# Shaping a minibinder for a Bacillus DUF3958 protein

The starting design is a 64-residue minibinder that lays two helices against its target, a DUF3958 domain-containing protein from Bacillus. All structures and binding outcomes here come from computer prediction, not measurement.

Target: MLKYKHDEEQRQYLQGKIDKLRRENELGSTLESQFMANEWTIKQYEMMMNEKKASDDYVSVELTDEERQRHDKREKAAEELHRIQCIKSYIYHLKQEMERQEYMLNKAEADMHENGLGHFLR

Starting binder: MKELTYKELKKRLEVLRFILEFAEKVLRGEIPDWREYFSDDEDINEGMRALAKAILKEKEKENA

The predicted pose of the binder on its target:
């Protein structure tokens, strides 16, 4: 028994969209460019309606909860890795900014010594 | 006038060091409520907003 990705209500909605476009293409006044666009759109909706769940190949009604949990864990891990990479990138940026500020601070200290203001550095 | 610039640079470095240490703690999961952190120093608050943007990855393109 094949399980579709979309439930019956979603599939009925998609079928309704297909029926409307087919009715438009049956009109003699429909422009050829619109006819072809509708045909392409109908094909996309038909592909969506016939799309199967990834787990259907496993005959996996008994294993659906385990596969969903495994998929959710992978999805959460990918999100966590992305978040970690974003934080690391920000930390790298902060380190570069600190190096620039340290350079400017050292230059300001040198300028103060040349101007006889070195006593402010203590 | 260079005296004021020196103090500003020193403060900016202190702010950066605090934010860097804070971000490293967030990375390690040591501050679960980091989004609720507030400081009297607005420069630190600005750094916290930048950290939040980096972590949450705002999708400004979808809002435009």
């Amino acid at each position: 028994m094949l399980k579709y990705k979309h439930d019956e209500e979603q599939r009925q909605y998609l079928q309704g969209k297909i029926d409307k476009l087919r009715r438009e293409n049956e009109l003699g006044s429909t422009l050829e460019s619109q006819f072809m666009a509708n045909e392409w759109t109908i094909k996309q909706y038909e592909m969506m309606m016939n799309e199967k769940k990834a787990s259907d190949d496993y005959v996996s009604v008994e294993l659906t909860d385990e596969e969903r949990q495994r998929h959710d864990k992978r999805e959460k891990a990918a999100e966590e890795l992305h978040r970690i990479q974003c934080i690391k990138s920000y930390i790298y940026h902060l380190k570069q900014e600190m190096e620039r500020q340290e350079y400017m601070l050292n230059k300001a200290e040198a300028d103060m010594h040349e101007n006889g203001l070195g006593h402010f550095l203590r | 006038m260079k005296e004021l610039t020196y103090k500003e640079l020193k403060k900016r470095l202190e702010v950066l060091r605090f934010i860097l240490e804070f971000a490293e703690k967030v990375l390690r999961g040591e501050i679960p409520d980091w989004r609720e952190y507030f400081s009297d120093d607005e420069d630190i608050n600005e750094g916290m907003r930048a950290l939040a943007k980096a972590i949450l990855k705002e999708k400004e393109k979808e809002n435009a």

The binder's first helix follows a largely hydrophobic stripe from target I84 to E109, while its second helix meets target R83, I87 and Y90. Residues belong to the binder unless marked as the target's. Each variant is built on, and compared with, the best design so far.

## Along the two helices

What follows from E3K, I19L, G47D and L51F? E3 has no steady contact, I19 touches target Y90 and L94, and G47's backbone and L51 both meet target Y90.

Prediction: The variant binds more weakly, with no reliable pose. Crowding around target Y90 is one possible cause.

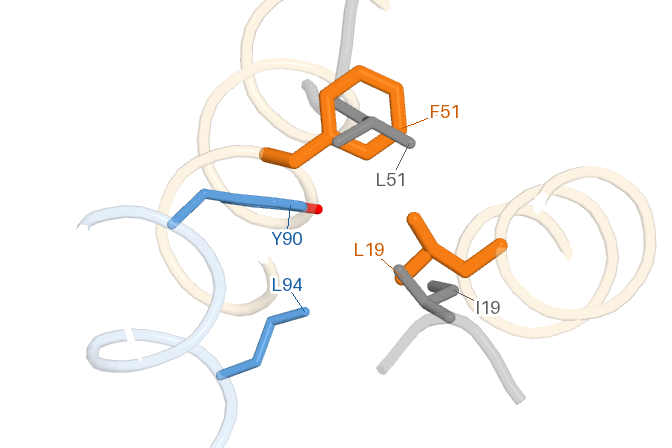
I19L and L51F overlaid on the earlier pose near target Y90 and L94, with old side chains gray, new ones orange and target residues blue. Dashes in these pictures mark polar contacts in a single prediction; only those that persist from model to model count as bonds in the text.

How do A23N, L27F and L51Y fare? A23 touches target I91, L27 target I84, I87 and K88, and L51 target Y90.

Prediction: The modelled interaction gets weaker, and the binder's placement is uncertain. Polar asparagine may suit this greasy patch poorly, or the rings may not fit.

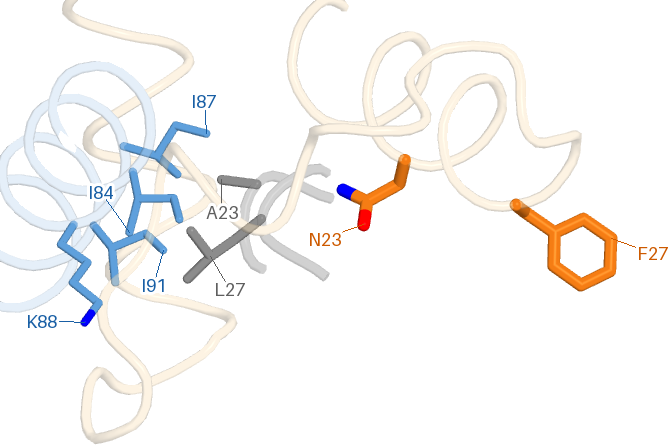
L27F and A23N overlaid on the earlier pose, with target I84, I87, K88 and I91.

What about I19V, L27V and I55W? I19 rests on target Y90 and L94, L27 on target I84, I87 and K88, and I55 on target R83 and I87.

Prediction: Binding is weaker, and no clear pose emerges. The shorter valines may lose reach, though the bulky tryptophan could also be responsible.

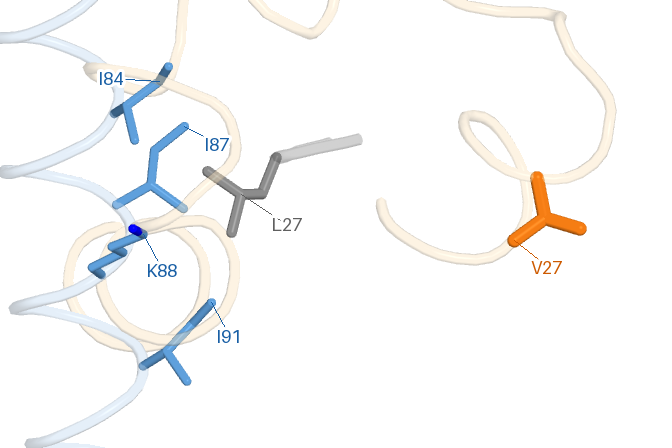
L27V overlaid on the earlier pose, with target I84, I87, K88 and I91.

What do E3R, E24A and L51A do? E3 lacks a steady partner, E24 touches target I91, and L51 touches target Y90.

Prediction: This variant binds more weakly and has no dependable placement. The alanines plausibly remove useful contact surface.

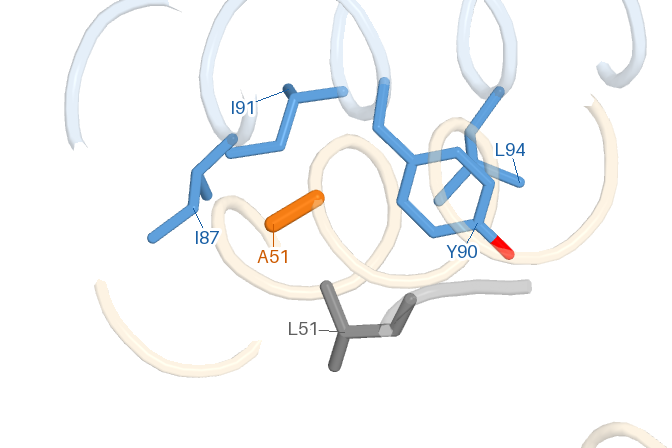
L51A overlaid on the earlier pose, with target I87, Y90, I91 and L94.

What happens with Y6N, L9Y, R12Y and R17L? Y6 lies against target L105, E109 and L121, hydrogen-bonding to that glutamate. L9 touches target M104 and L105, R12 target Q101, and R17 target M98.

Prediction: The interaction gets weaker, leaving the pose unresolved. Losing the Y6 ring may matter, but its effect is not isolated.

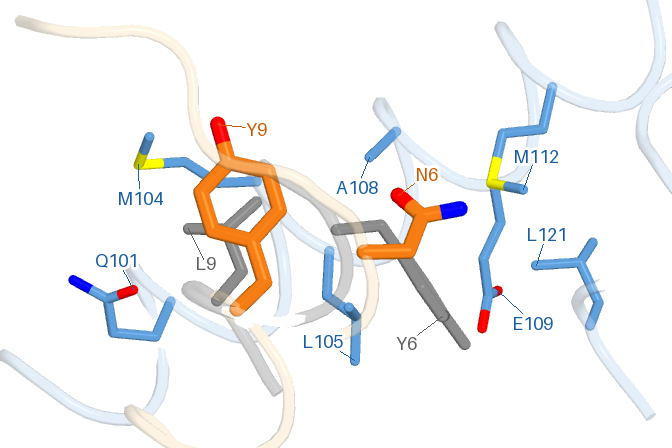
Y6N and L9Y overlaid on the earlier pose, with target M104, L105, E109 and L121.

And A23V alone, where alanine touches target I91?

Prediction: Weaker binding results, without a trustworthy pose. Valine branches close to the backbone, which may suit this helical position poorly.

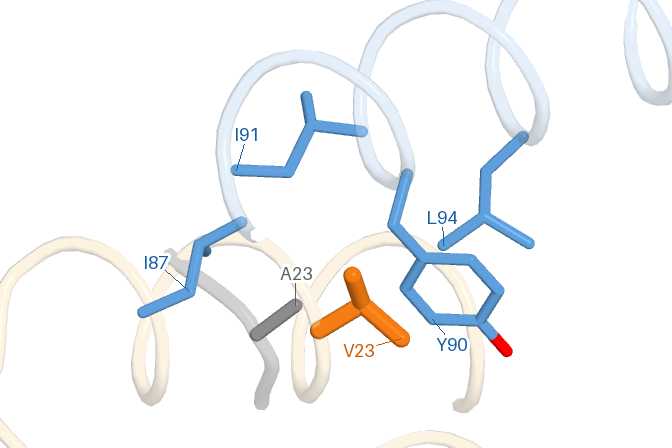
A23V overlaid on the earlier pose, with target I87, Y90, I91 and L94.

## The first helix and its flanking loops

What comes of L4Y, R12E, A23L and E46H? L4 and E46 have no steady contacts, R12 touches target Q101, and A23 touches target I91.

Prediction: The variant binds far more tightly, in a shifted pose, and becomes the best design so far. Y4 meets target L31, S33 and Q101, and both Y4 and E12 hydrogen-bond to target S33. L23 spans target I87, Y90 and I91, while H46 hydrogen-bonds to target E24. L51 leaves target Y90. Fuller hydrophobic packing and new polar anchors probably help, though no single substitution can take the credit.

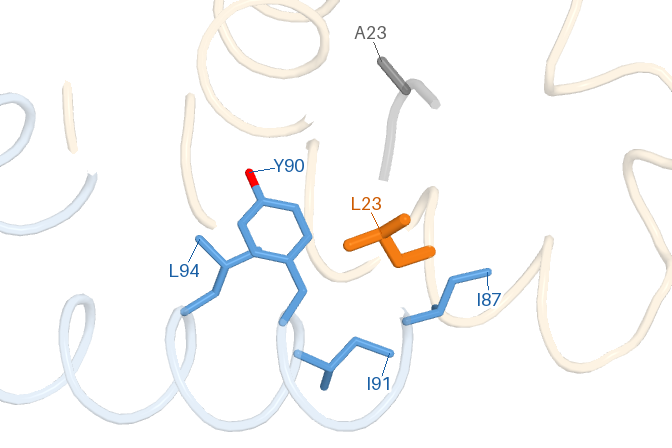
A23L, with the old binder overlaid on the new pose, near target I87, Y90 and I91.

How does E12I fare, given that E12 hydrogen-bonds to target S33 and touches target Q101?

Prediction: The interaction gets far weaker, and no reliable pose remains. Isoleucine's side chain cannot hydrogen-bond, which suggests that the link to target S33 matters.

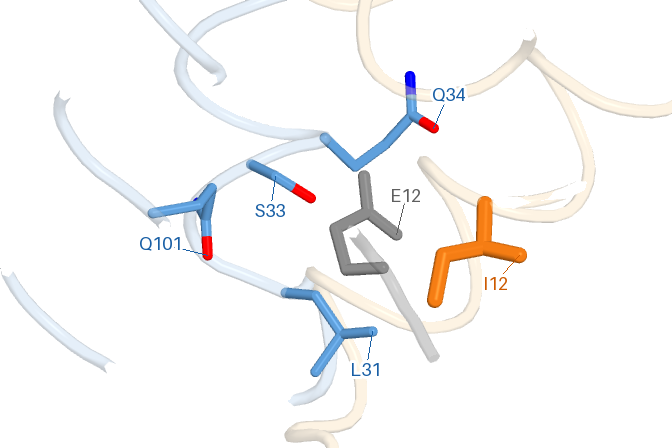
E12I overlaid on the earlier pose, with target L31, S33, Q34 and Q101.

What does R17K do, where arginine only grazes target M98?

Prediction: Binding is essentially unchanged, and R17 stays. Lysine brushes target M98 and E102, and L23 loses contact with target I87. Either long, positive side chain seems acceptable here.

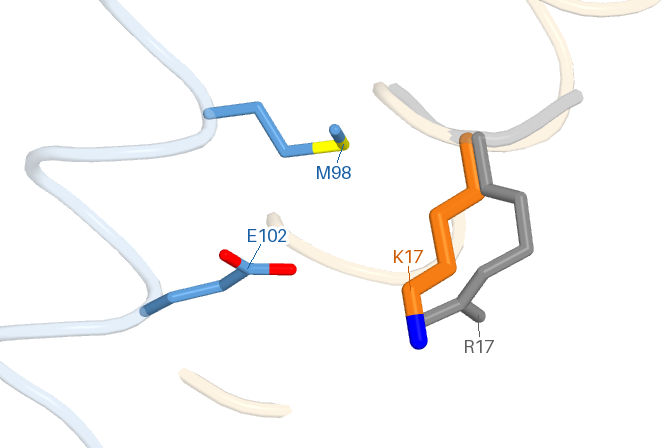
R17K beside target M98 and E102.

What follows from R35E? This loop arginine forms a salt bridge with target E80 but also sits against the like-charged target R83.

Prediction: The variant binds more tightly, and E35 is carried forward. It forms a salt bridge with target R83, so replacing repulsion with attraction is the likely reason. The backbone of D40 also gains a hydrogen bond to target K17.

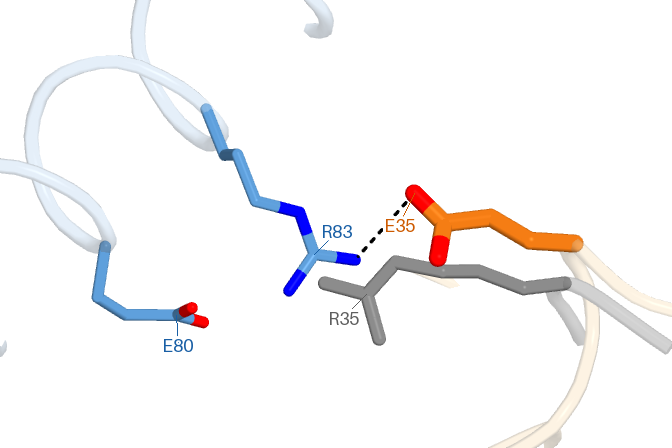
R35E beside target E80 and R83.

## Across both helices

What happens with L20V, N45Y and R49L? L20 touches target I91, L94 and K95. N45 touches target A37 and hydrogen-bonds to target Y90, while R49 skims target S33, Q34 and A37.

Prediction: The modelled interaction gets stronger, and all three are kept. V20 retains target L94 and K95. Y45 spreads over target A37, W40, T41, Q44 and Y90, and L49 settles against target S33 and Q34. The ring's broader coverage may outweigh the lost hydrogen bond, though the contributions cannot be separated.

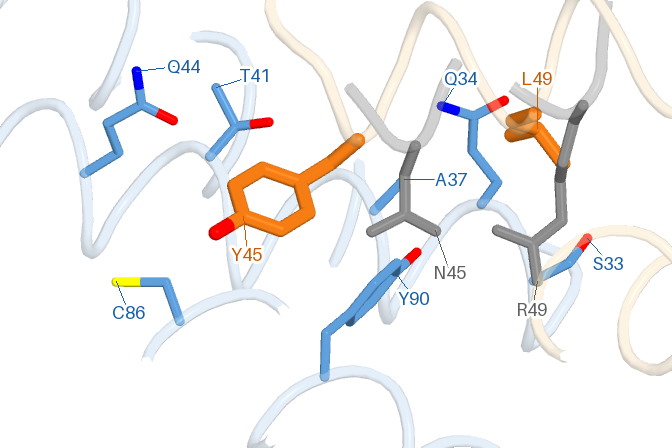
N45Y and R49L among target S33, Q34, A37, T41, Q44 and Y90.

How do L9D, L16F and E35Q fare? L9 touches target Q101, M104 and L105, L16 touches target S33, E97 and M98, and E35 pairs with target R83.

Prediction: Binding is much weaker, with no credible pose. Charge on a hydrophobic patch, crowding at position 16 and the loss of the salt bridge could each contribute.

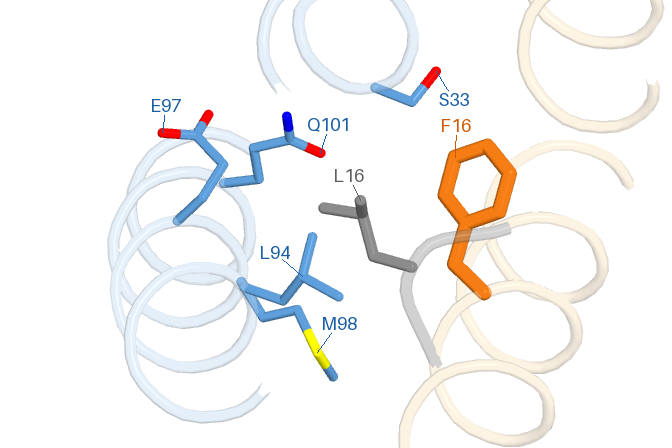
L16F overlaid on the earlier pose, with target S33, L94, E97 and M98.

What about V15I, R17G and L23F? V15 grazes target S33. R17 touches target M98 and now forms a salt bridge with target E102, while L23 contacts target I87, Y90 and I91.

Prediction: The variant binds far more weakly, and its placement is uncertain. Glycine may loosen the helix as well as removing the charge, and phenylalanine may overfill leucine's space.

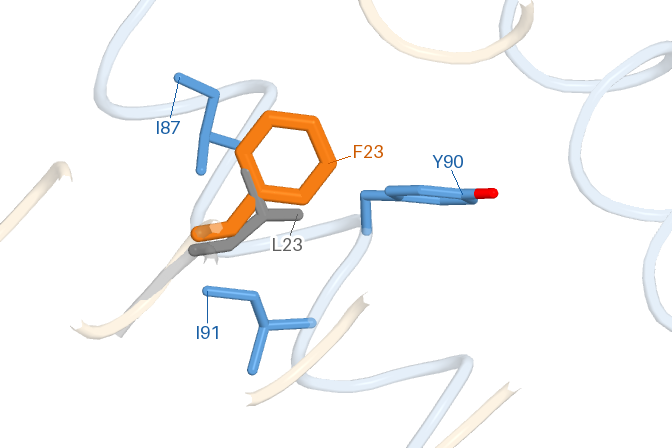
L23F near target I87, Y90 and I91.

What do K2R, Y6D, L9F and E35Y do? K2 touches target L31. Y6 covers target L105, M112 and L121 and hydrogen-bonds to target E109. L9 meets target Q101, M104 and L105, and E35 pairs with target R83.

Prediction: The interaction gets much weaker, and no firm pose is found. Aspartate could repel target E109, and tyrosine cannot replace E35's salt bridge.

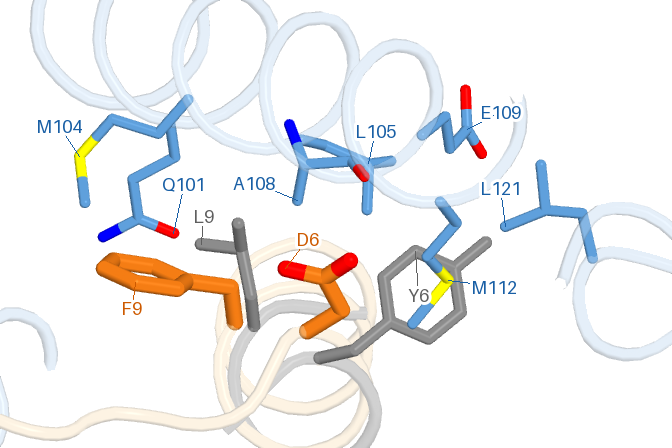
Y6D and L9F overlaid on the earlier pose, with target M104, L105, E109 and M112.

## The second helix and the rim

What follows from I44R, where isoleucine rests on target I87?

Prediction: Binding becomes far weaker. The arginine lies near target R83, the pose shifts, and Y4 and E12 lose target L31. Trading hydrophobic contact for charge repulsion is the likely cause.

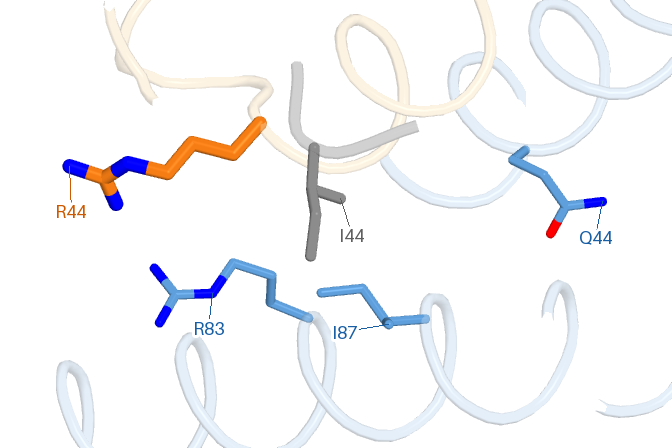
I44R near target Q44, R83 and I87.

How does L49P fare, where leucine lies against target S33 and Q34?

Prediction: This variant binds much more weakly. Proline meets target A37 and W40 instead, while L16 loses target E97 and E24 loses target I91. Proline probably distorts the second helix, disturbing the wider fit.

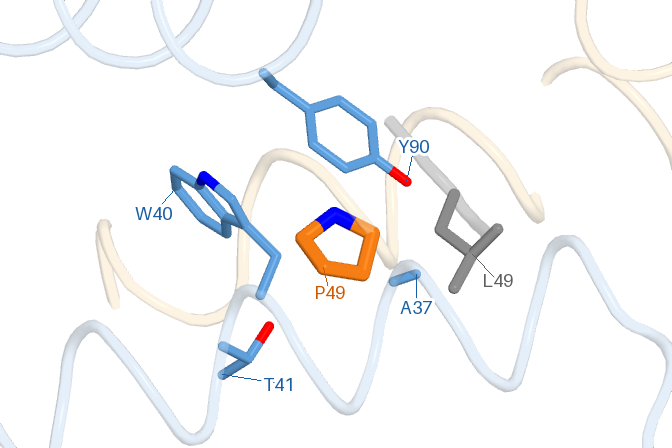
L49P, with the old binder overlaid on the new pose, near target A37, W40, T41 and Y90.

What comes of Y4L, I44L and H46E? Y4 touches target L31 and hydrogen-bonds to the backbone of target E32, and I44 touches target I87. H46 now sits against target L21 and A37, hydrogen-bonding to target N38 and T41.

Prediction: Far weaker binding follows, with no reliable placement. Restoring the starting L4 and E46 probably removes useful anchors, although I44L may contribute.

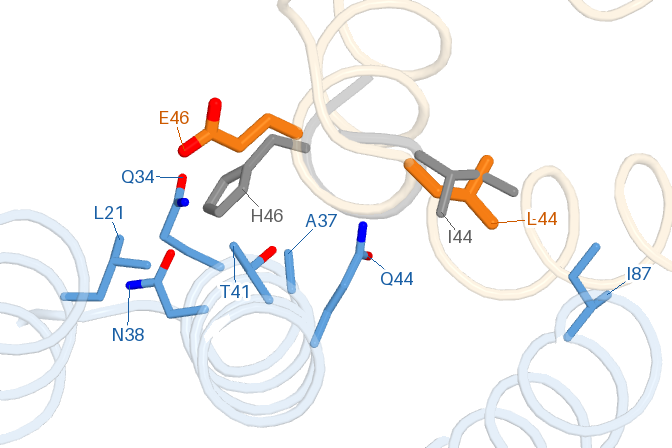
H46E and I44L overlaid on the earlier pose, with target L21, N38, T41 and I87.

What happens with Y6M, V15Y, L27Y and L49H? Y6 contacts target L105, E109, M112 and L121, and V15 grazes target S33. L27 meets target I87, K88 and I91, and L49 meets target S33 and Q34.

Prediction: The modelled interaction gets much weaker. M6 loses target L121 and the hydrogen bond to target E109, and Y27 trades target I87 and I91 for target I84. Y15 reaches target L31, which Y4 loses, and H49 hydrogen-bonds to target Y90. The gains apparently fail to offset the losses.

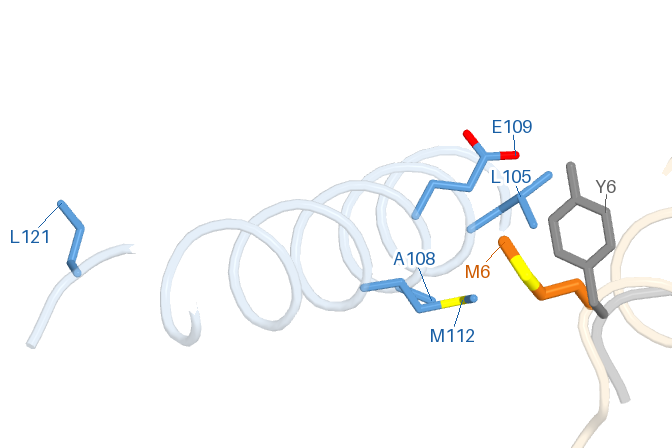
Y6M near target L105, E109, M112 and L121.

## The whole interface

The best design overall carries L4Y, R12E, L20V, A23L, R35E, N45Y, E46H and R49L. It is predicted to bind far more tightly than the start, with a confidently modelled interface.

Final binder: MKEYTYKELKKELEVLRFIVEFLEKVLRGEIPDWEEYFSDDEDIYHGMLALAKAILKEKEKENA

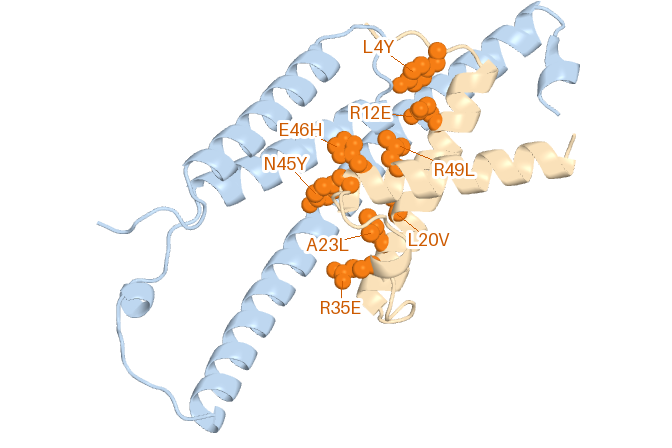
The final complex, with the target pale blue, the binder pale orange and side chains that differ from the start as orange spheres.

The predictions favor aliphatic side chains at binder positions 9, 13, 16, 19, 20, 23, 27 and 44, covering the stripe from target I87 to L105. Y6 closes one end, hydrogen-bonding to target E109. Y4, E12 and L49 gather around target L31 to Q34, while Y45 and H46 cover target A37 to T41. Position 35 favors an acid facing target R83, and position 17 accepts arginine or lysine.

Single substitutions give the firmest guidance: the predictions favor keeping a hydrogen-bonding side chain at 12, and avoiding positive charge near target R83, proline at 49 and, at least in the starting design, valine at 23. Aromatic rings at 9, 16, 23 or 27 also look unfavorable, but that evidence comes only from combined substitutions.